# Engineering a Nanobody Against a HigA Family Antidote

The target was an addiction module HigA family antidote from Bacteroidota.

Target sequence: MKRQMRNIHPGEILREEVIYANEISVTDAAEMLGISRQSLNKIIHEKSDITPEMSFRIAKVFGGTADIWANMQTKFNLQLAAEKTRELNLKPFDYKHSA

Starting nanobody, numbered sequentially rather than by an antibody scheme: EVQLVESGGGLVQPGGSLTLSCAASGFTSSPIFMAWYRQAPGKKRELVAGVLVRGYSNYMDSVKGRFTISRDNAKNSVYLQMNSLRAEDTAVYYCAAQLPGSGGEYYWGQGTLVTVSS

Computed backbone of the complex, before any changes:
Amino acid sequence: MKRQMRNIHPGEILREEVIYANEISVTDAAEMLGISRQSLNKIIHEKSDITPEMSFRIAKVFGGTADIWANMQTKFNLQLAAEKTRELNLKPFDYKHSA
Amino acid sequence: EVQLVESGGGLVQPGGSLTLSCAASGFTSSPIFMAWYRQAPGKKRELVAGVLVRGYSNYMDSVKGRFTISRDNAKNSVYLQMNSLRAEDTAVYYCAAQLPGSGGEYYWGQGTLVTVSS
């Protein structure tokens, strides 16, 4: 059978590998990032995107580069959009014209 | 104490290949980010490639397609496969790691020299 590739939201990485793996409370992590607990909960439960600004905050506080965090979010969003778009029957615009 | 030990540097001809290795020890949790930096004489230290804990990576533009970073979390090691080496890749290469909760600070190795010359 085809191997299914998971579409991983960067919030999962932040939750599992950074916050939970290092026994940081969500409240403390949110304070370190300068956001509310509710805002962080949305991110780590994949209900909100990691914005470019948040990518810089995460990189500064927890590590990596802003590019890595932002690119993970973009890849996740593109994979979702590609799946939704594949279900549509969109037709290319024909830019050709007769002289 | 956190220690990073690089190996694999040396003299190589242009167009050649070299694999750098870095073993990390002395920490209680996997580094969130591991990276290779390089510094040529009279130049600023620059990020060559970095990899996050689950293998998400980033490269400087001049090495894309030639260099590959990878990590082995079980060994807390990071590798840099360098192909199609050029004279401008000559530098001291440093292994670096960030631990969660360190405020983004890097732990650094002592460096390994790579010389690309005829």

Every structure and effect described here was predicted, and none was measured.

## CDR2 and the adjoining end of CDR1

The first mutant carried N58D, in CDR2. Versus the starting design, it was probably the stronger binder. Asn58 had rested against target Ile68, and Asp58 kept that contact while adding a hydrogen bond to target Thr65. The new bond may have outweighed both the nearby negative charge of target Asp67 and the loss of contacts elsewhere with target Met72 and Lys60. This mutant became the template, the best design so far, on which further mutations were made.

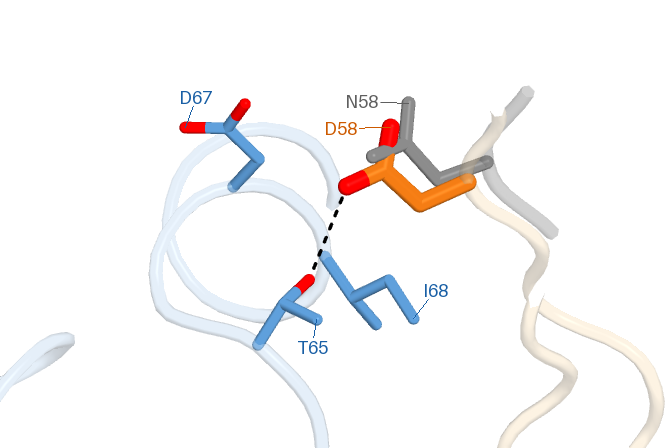
N58D, with the old side chain in gray, the new one in orange, and target Thr65, Asp67 and Ile68 in blue. In every panel, a dashed line is a polar contact in that particular model; the description keeps to bonds found in a majority of the models.

Next came V53K, also in CDR2; relative to the template, predicted binding deteriorated sharply. Val53 had packed against target Glu17. Lys53 formed no salt bridge with that glutamate despite its opposite charge, and made only a backbone hydrogen bond. The compact valine apparently fitted better than a long, charged chain.

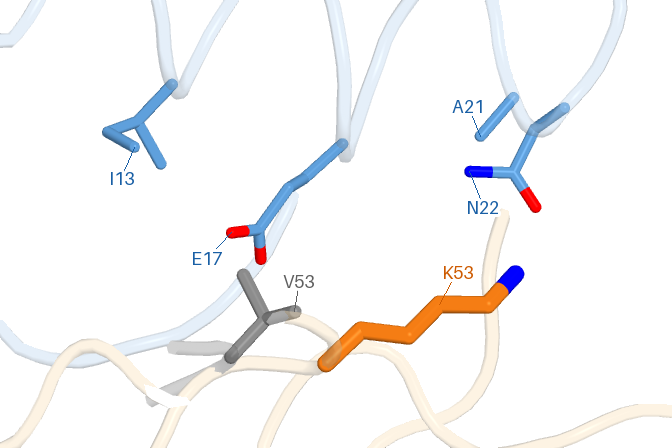
V53K beside target Ile13, Glu17, Ala21 and Asn22.

The F33R mutant, altered in CDR1, was predicted to bind far less avidly than the template. The ring of Phe33 had covered target Gly64, Thr65 and Ile68, an uncharged patch that would plausibly suit arginine poorly. The mutant could not be placed reliably on the target, so its new contacts remained unknown.

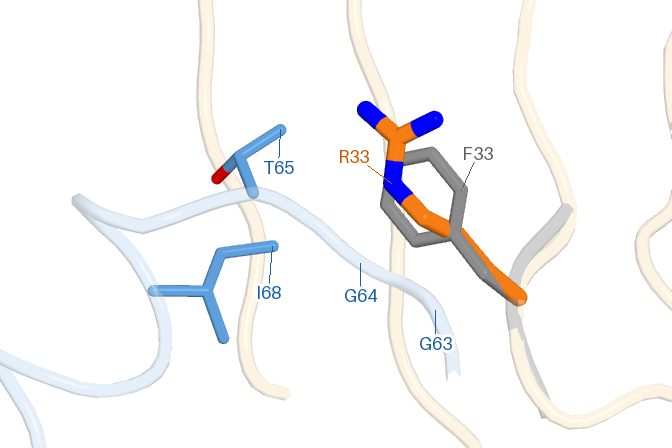
F33R laid onto the earlier design's pose, with target Gly63, Gly64, Thr65 and Ile68.

A CDR2 mutant combining R54K and S57Y showed much poorer computed binding. Arg54 had formed salt bridges with target Glu12 and Glu17 and packed against target Ile13. Lys54 kept the charge but engaged only Glu17, while binder position 57 merely grazed target Ile68 as either serine or tyrosine. Losing the reach of arginine's broad guanidinium group was the likelier cause, although neither mutation was tested alone.

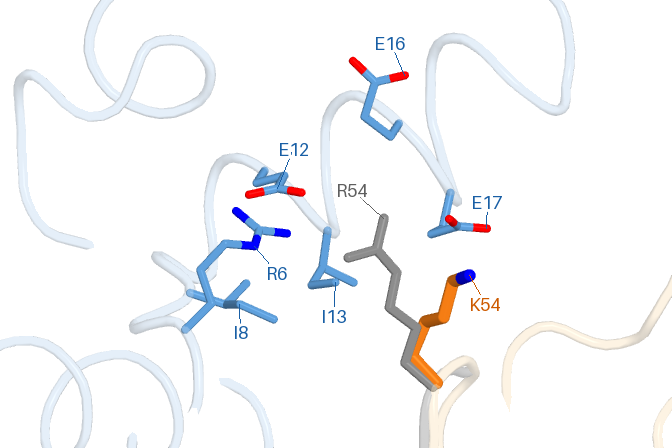
R54K among target residues including Glu12, Ile13 and Glu17.

Versus the template, the Y56R mutant was predicted to be a much weaker binder. Tyr56, in CDR2, had lain against target Ile13 and Met72. No dependable arrangement of the complex emerged with Arg56. As at binder position 33, an aromatic ring had been exchanged for a charged group, which was presumably costly to bury against nonpolar side chains.

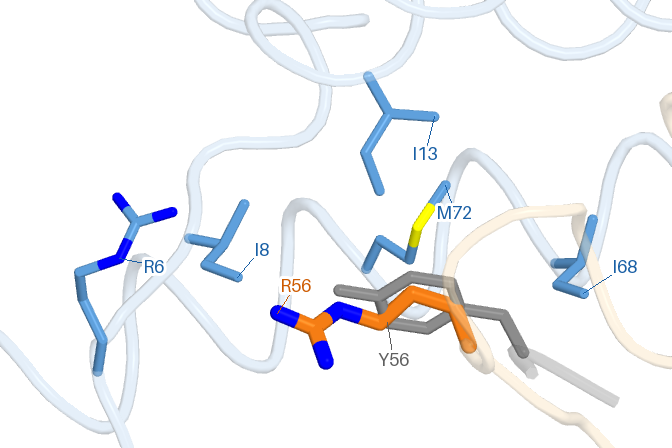
Y56R with target residues including Ile13, Ile68 and Met72.

## Contacts across the three loops

The next mutant paired S29N in CDR1 with Q98L in CDR3; relative to the template, modelled binding deteriorated. Gln98 had packed against target Gly63 and hydrogen-bonded to the backbone of target Gly64. Leu98, whose side chain cannot form such a bond, only brushed target Phe62 and Gly63. Asn29 lost the serine's faint contact with target Asn22, and binder Ile32 came away from target Val18. The missing hydrogen bond was a plausible cause, but the mutations were not separated.

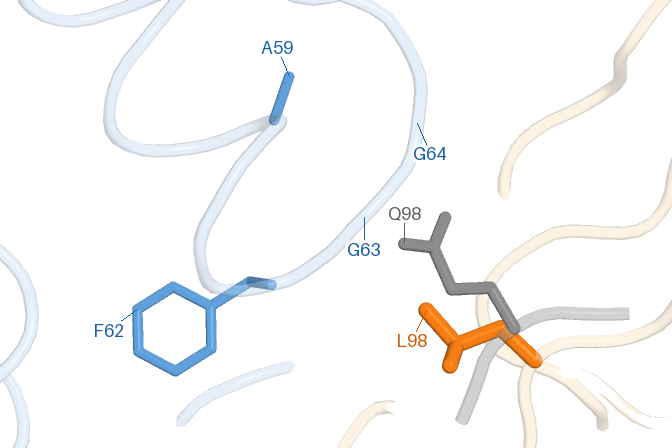
Q98L near target Ala59, Phe62, Gly63 and Gly64.

A mutant carrying S29T and R54L was expected to bind far less avidly than the template. Thr29, like serine, scarcely reached the target. Leu54 preserved the packing against target Ile13 and Glu17 but could form no salt bridges. Binder Tyr56 also exchanged partners, and binder Asp58 lost its bond to target Thr65. Together with the lysine result, this suggested that position 54 needed both charge and reach, although each test included a second mutation.

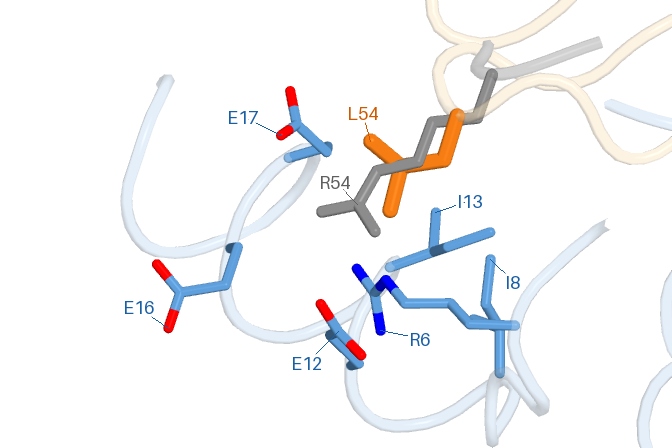
R54L facing target residues including Glu12, Ile13 and Glu17.

The mutant with Y56F in CDR2 and P100I in CDR3 showed better predicted binding. Lacking the tyrosine hydroxyl, Phe56 left target Ile13 and settled among target Met5, Ile68, Asn71, Met72 and Lys75. Pro100 had touched only target Asn22, whereas Ile100 also reached target Val18 and Phe62. Binder Leu52 regained target Met72, and the hydrogen bond from binder Asp58 moved from target Thr65 to Asn71. Broader hydrophobic packing probably explained the gain, though neither mutation could be credited alone. Both joined N58D in the template.

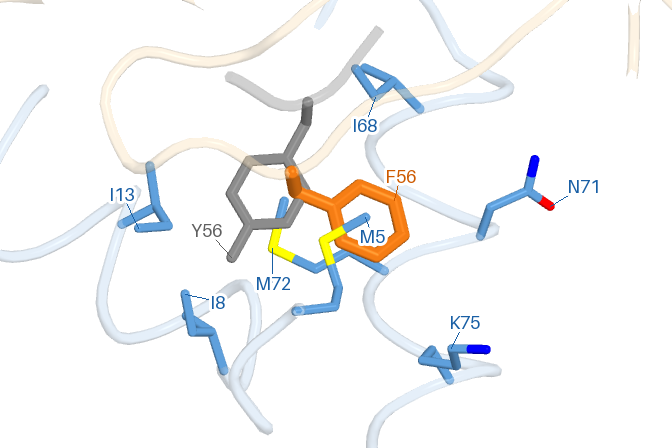
Y56F with target residues including Met5, Ile68, Asn71, Met72 and Lys75.

## CDR2 between the target helices

Versus the new template, the mutant carrying L52F and V53L was predicted to be the weaker binder. Leu52 had nestled against target Ile68, Trp69 and Met72. Phe52 kept Trp69 but otherwise met target Glu17, Gly63 and Gly64, while Leu53 touched target Ala21 and made a backbone hydrogen bond to Glu17. The nanobody shifted, and its Arg54 traded salt bridges with target Glu12 and Glu17 for one with Glu16. The added bulk may have pushed the loop out of register.

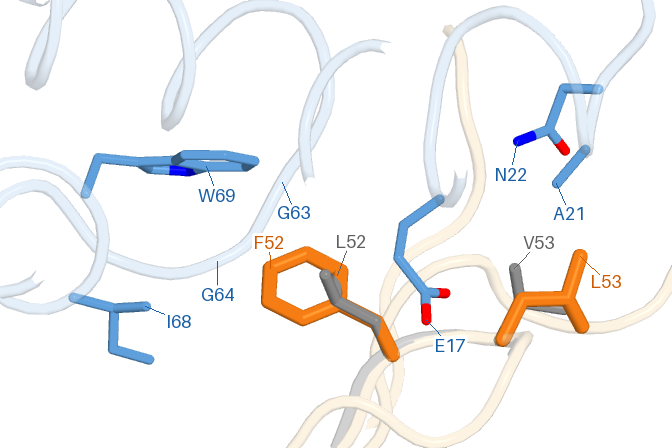
L52F and V53L, with the old binder laid onto the new pose, near target Glu17, Ala21 and Trp69.

L52F was then tested alone; relative to the template, computed binding again deteriorated. Phe52 made the same contacts as in the double mutant, and the nanobody again moved. Its Arg54 lost target Glu12 and Ile13, and its Val53 no longer packed against target Glu17. Phenylalanine was therefore sufficient to disturb the interface, probably because the rigid ring did not fit the space that leucine had occupied.

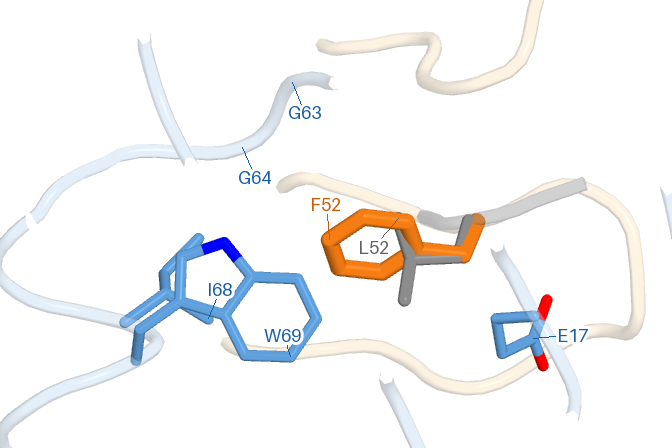
L52F, with the old binder laid onto the new pose, near target Glu17, Gly63, Gly64, Ile68 and Trp69.

## The Val18 patch, CDR2 and the rim

The Y106F mutant, altered in CDR3, was predicted to bind about as well as the template. Neither Tyr106 nor Phe106 made a lasting contact with the target, so the hydroxyl seemed to contribute little to the interface. The template kept its tyrosine.

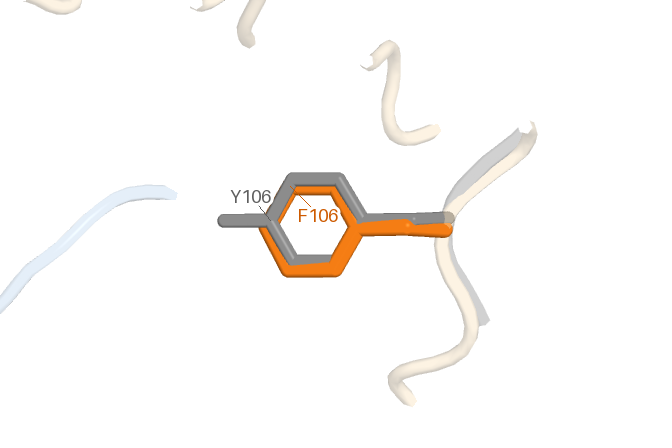
Y106F, with no target residue close enough to be drawn.

The I32V mutant, altered in CDR1, showed much poorer modelled binding. Ile32 had packed against target Val18. Val32, shorter by a single carbon, only skimmed target Val18, Phe62 and Gly63, and the neighbouring binder residue Phe33 lost its contact with target Ile68. A chemically conservative mutation thus appeared to loosen the packing beyond its own position.

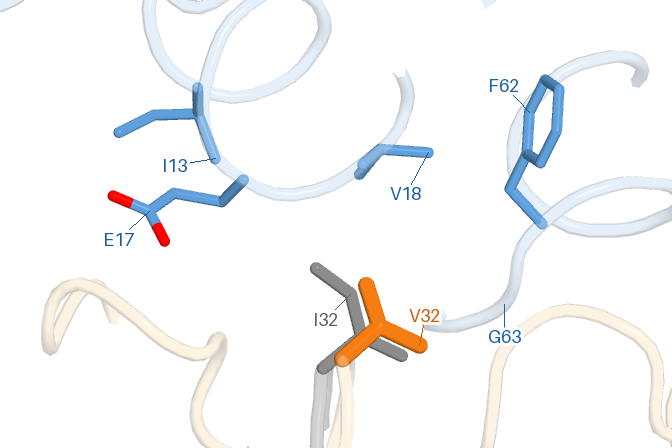
I32V near target residues including Val18, Phe62 and Gly63.

Versus the template, the mutant combining V53L and D58V was expected to be a far weaker binder. Val58 still touched target Ile68 and removed the charge near target Asp67, but it gave up the hydrogen bond to target Asn71. Leu53 made a backbone hydrogen bond to target Glu17 in place of valine's packing. The nanobody shifted, separating its Leu52 from target Ile68 and Met72 and its Arg54 from target Glu12. Either mutation, or both, could have unseated CDR2.

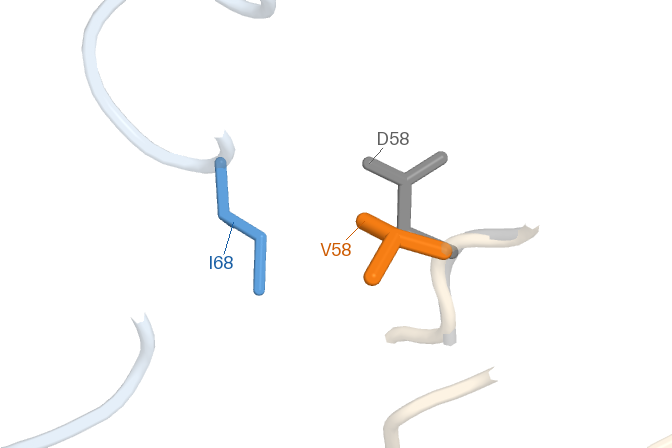
D58V beside target Ile68, with the old binder laid onto the new pose.

Another mutant joined I32V to V53L; relative to the template, predicted binding fell steeply. Leu53 packed against target Glu17 as valine had, while Val32 again made only glancing contacts. Binder Phe33 lost target Ile68, and binder Phe56 lost target Lys75. Since I32V alone had caused a large loss, this result revealed little about leucine at position 53, except that it offered no rescue.

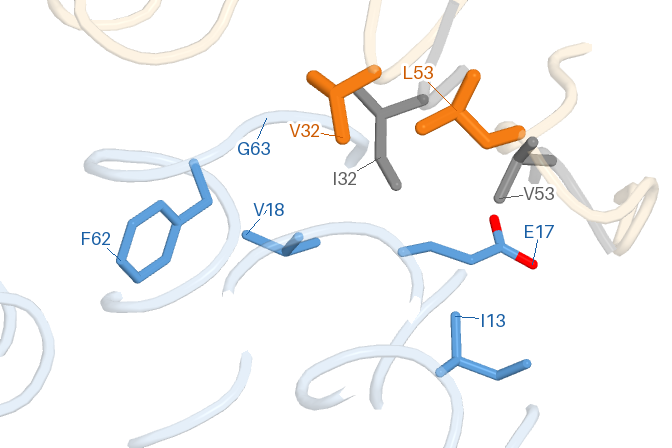
I32V and V53L with target residues including Glu17, Val18 and Phe62.

The CDR1 mutant carrying S30R and I32V was predicted to bind less avidly than the template. Neither Ser30 nor Arg30 engaged the target consistently, and Val32 once more fell short of firm packing against target Val18, which probably accounted for the loss. The penalty was smaller than with I32V alone, a difference the contacts did not explain.

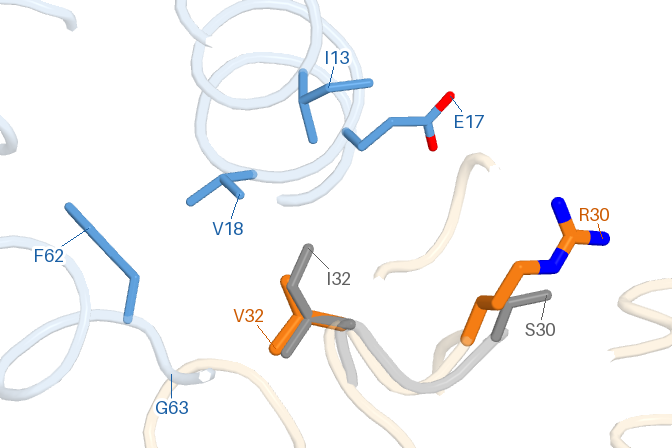
I32V and S30R with target residues including Val18, Phe62 and Gly63.

The mutant with S30R alone showed essentially unchanged computed binding. Position 30 again had no stable partner on the target, so the added charge apparently had nothing to act on. This supported I32V as the source of the preceding loss, and S30R was not adopted.

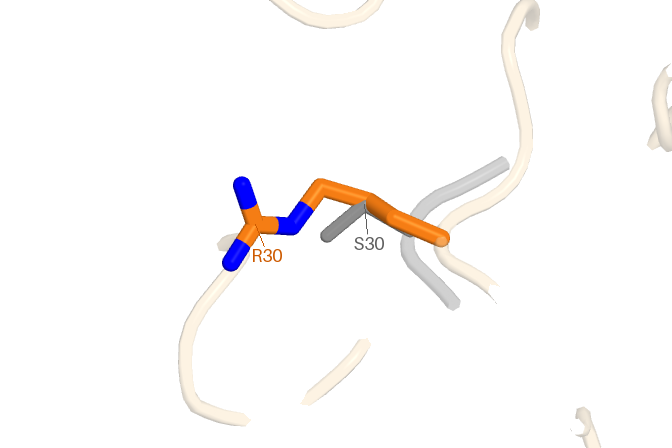
S30R, with no target residue near enough to be drawn.

## The whole interface

The best design carried N58D, Y56F and P100I. It was predicted to bind far better than the starting nanobody, and its interface was modelled with confidence.

Final sequence: EVQLVESGGGLVQPGGSLTLSCAASGFTSSPIFMAWYRQAPGKKRELVAGVLVRGFSDYMDSVKGRFTISRDNAKNSVYLQMNSLRAEDTAVYYCAAQLIGSGGEYYWGQGTLVTVSS

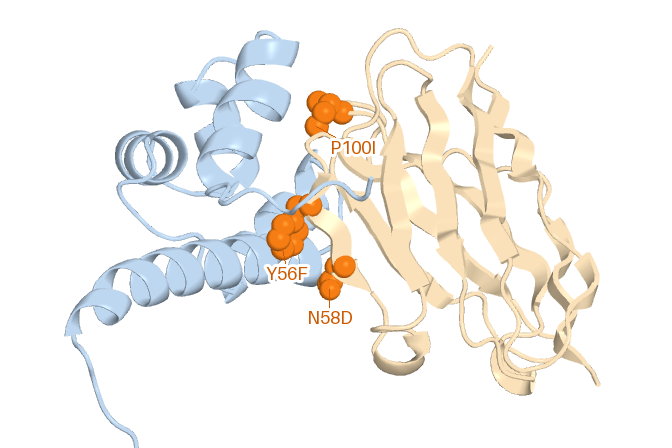
The final complex, with the target in pale blue, the binder in pale orange, and the side chains changed by N58D, Y56F and P100I as orange spheres.

The predictions favored closely fitted nonpolar side chains over much of the site. Binder Ile32 met target Val18, binder Phe33 covered target Gly64, Thr65 and Ile68, and binder Leu52 sat against target Ile68, Trp69 and Met72. Phe56 and Ile100, introduced together, extended the binder's packing toward target Met5 and Phe62, respectively, while the compact Val53 rested on target Glu17.

Around that packing, the favored polar residues each had a definite partner. Binder Arg54 spanned target Glu12 and Glu17, binder Asp58 hydrogen-bonded to target Asn71, and binder Gln98 bonded to the backbone of target Gly64. The evidence for Arg54 and Gln98 came only from double mutants. The mutations tried at binder positions 30 and 106 made little difference on their own.

The predictions disfavored long, positively charged side chains at binder positions 33, 53 and 56, a shorter side chain at 32, and a bulky ring at 52. They also went against the double mutants that removed polar contacts at 54, 58 or 98. Hydrophobic character alone was not enough: the favored side chains also matched the size and shape of the target surface beneath them.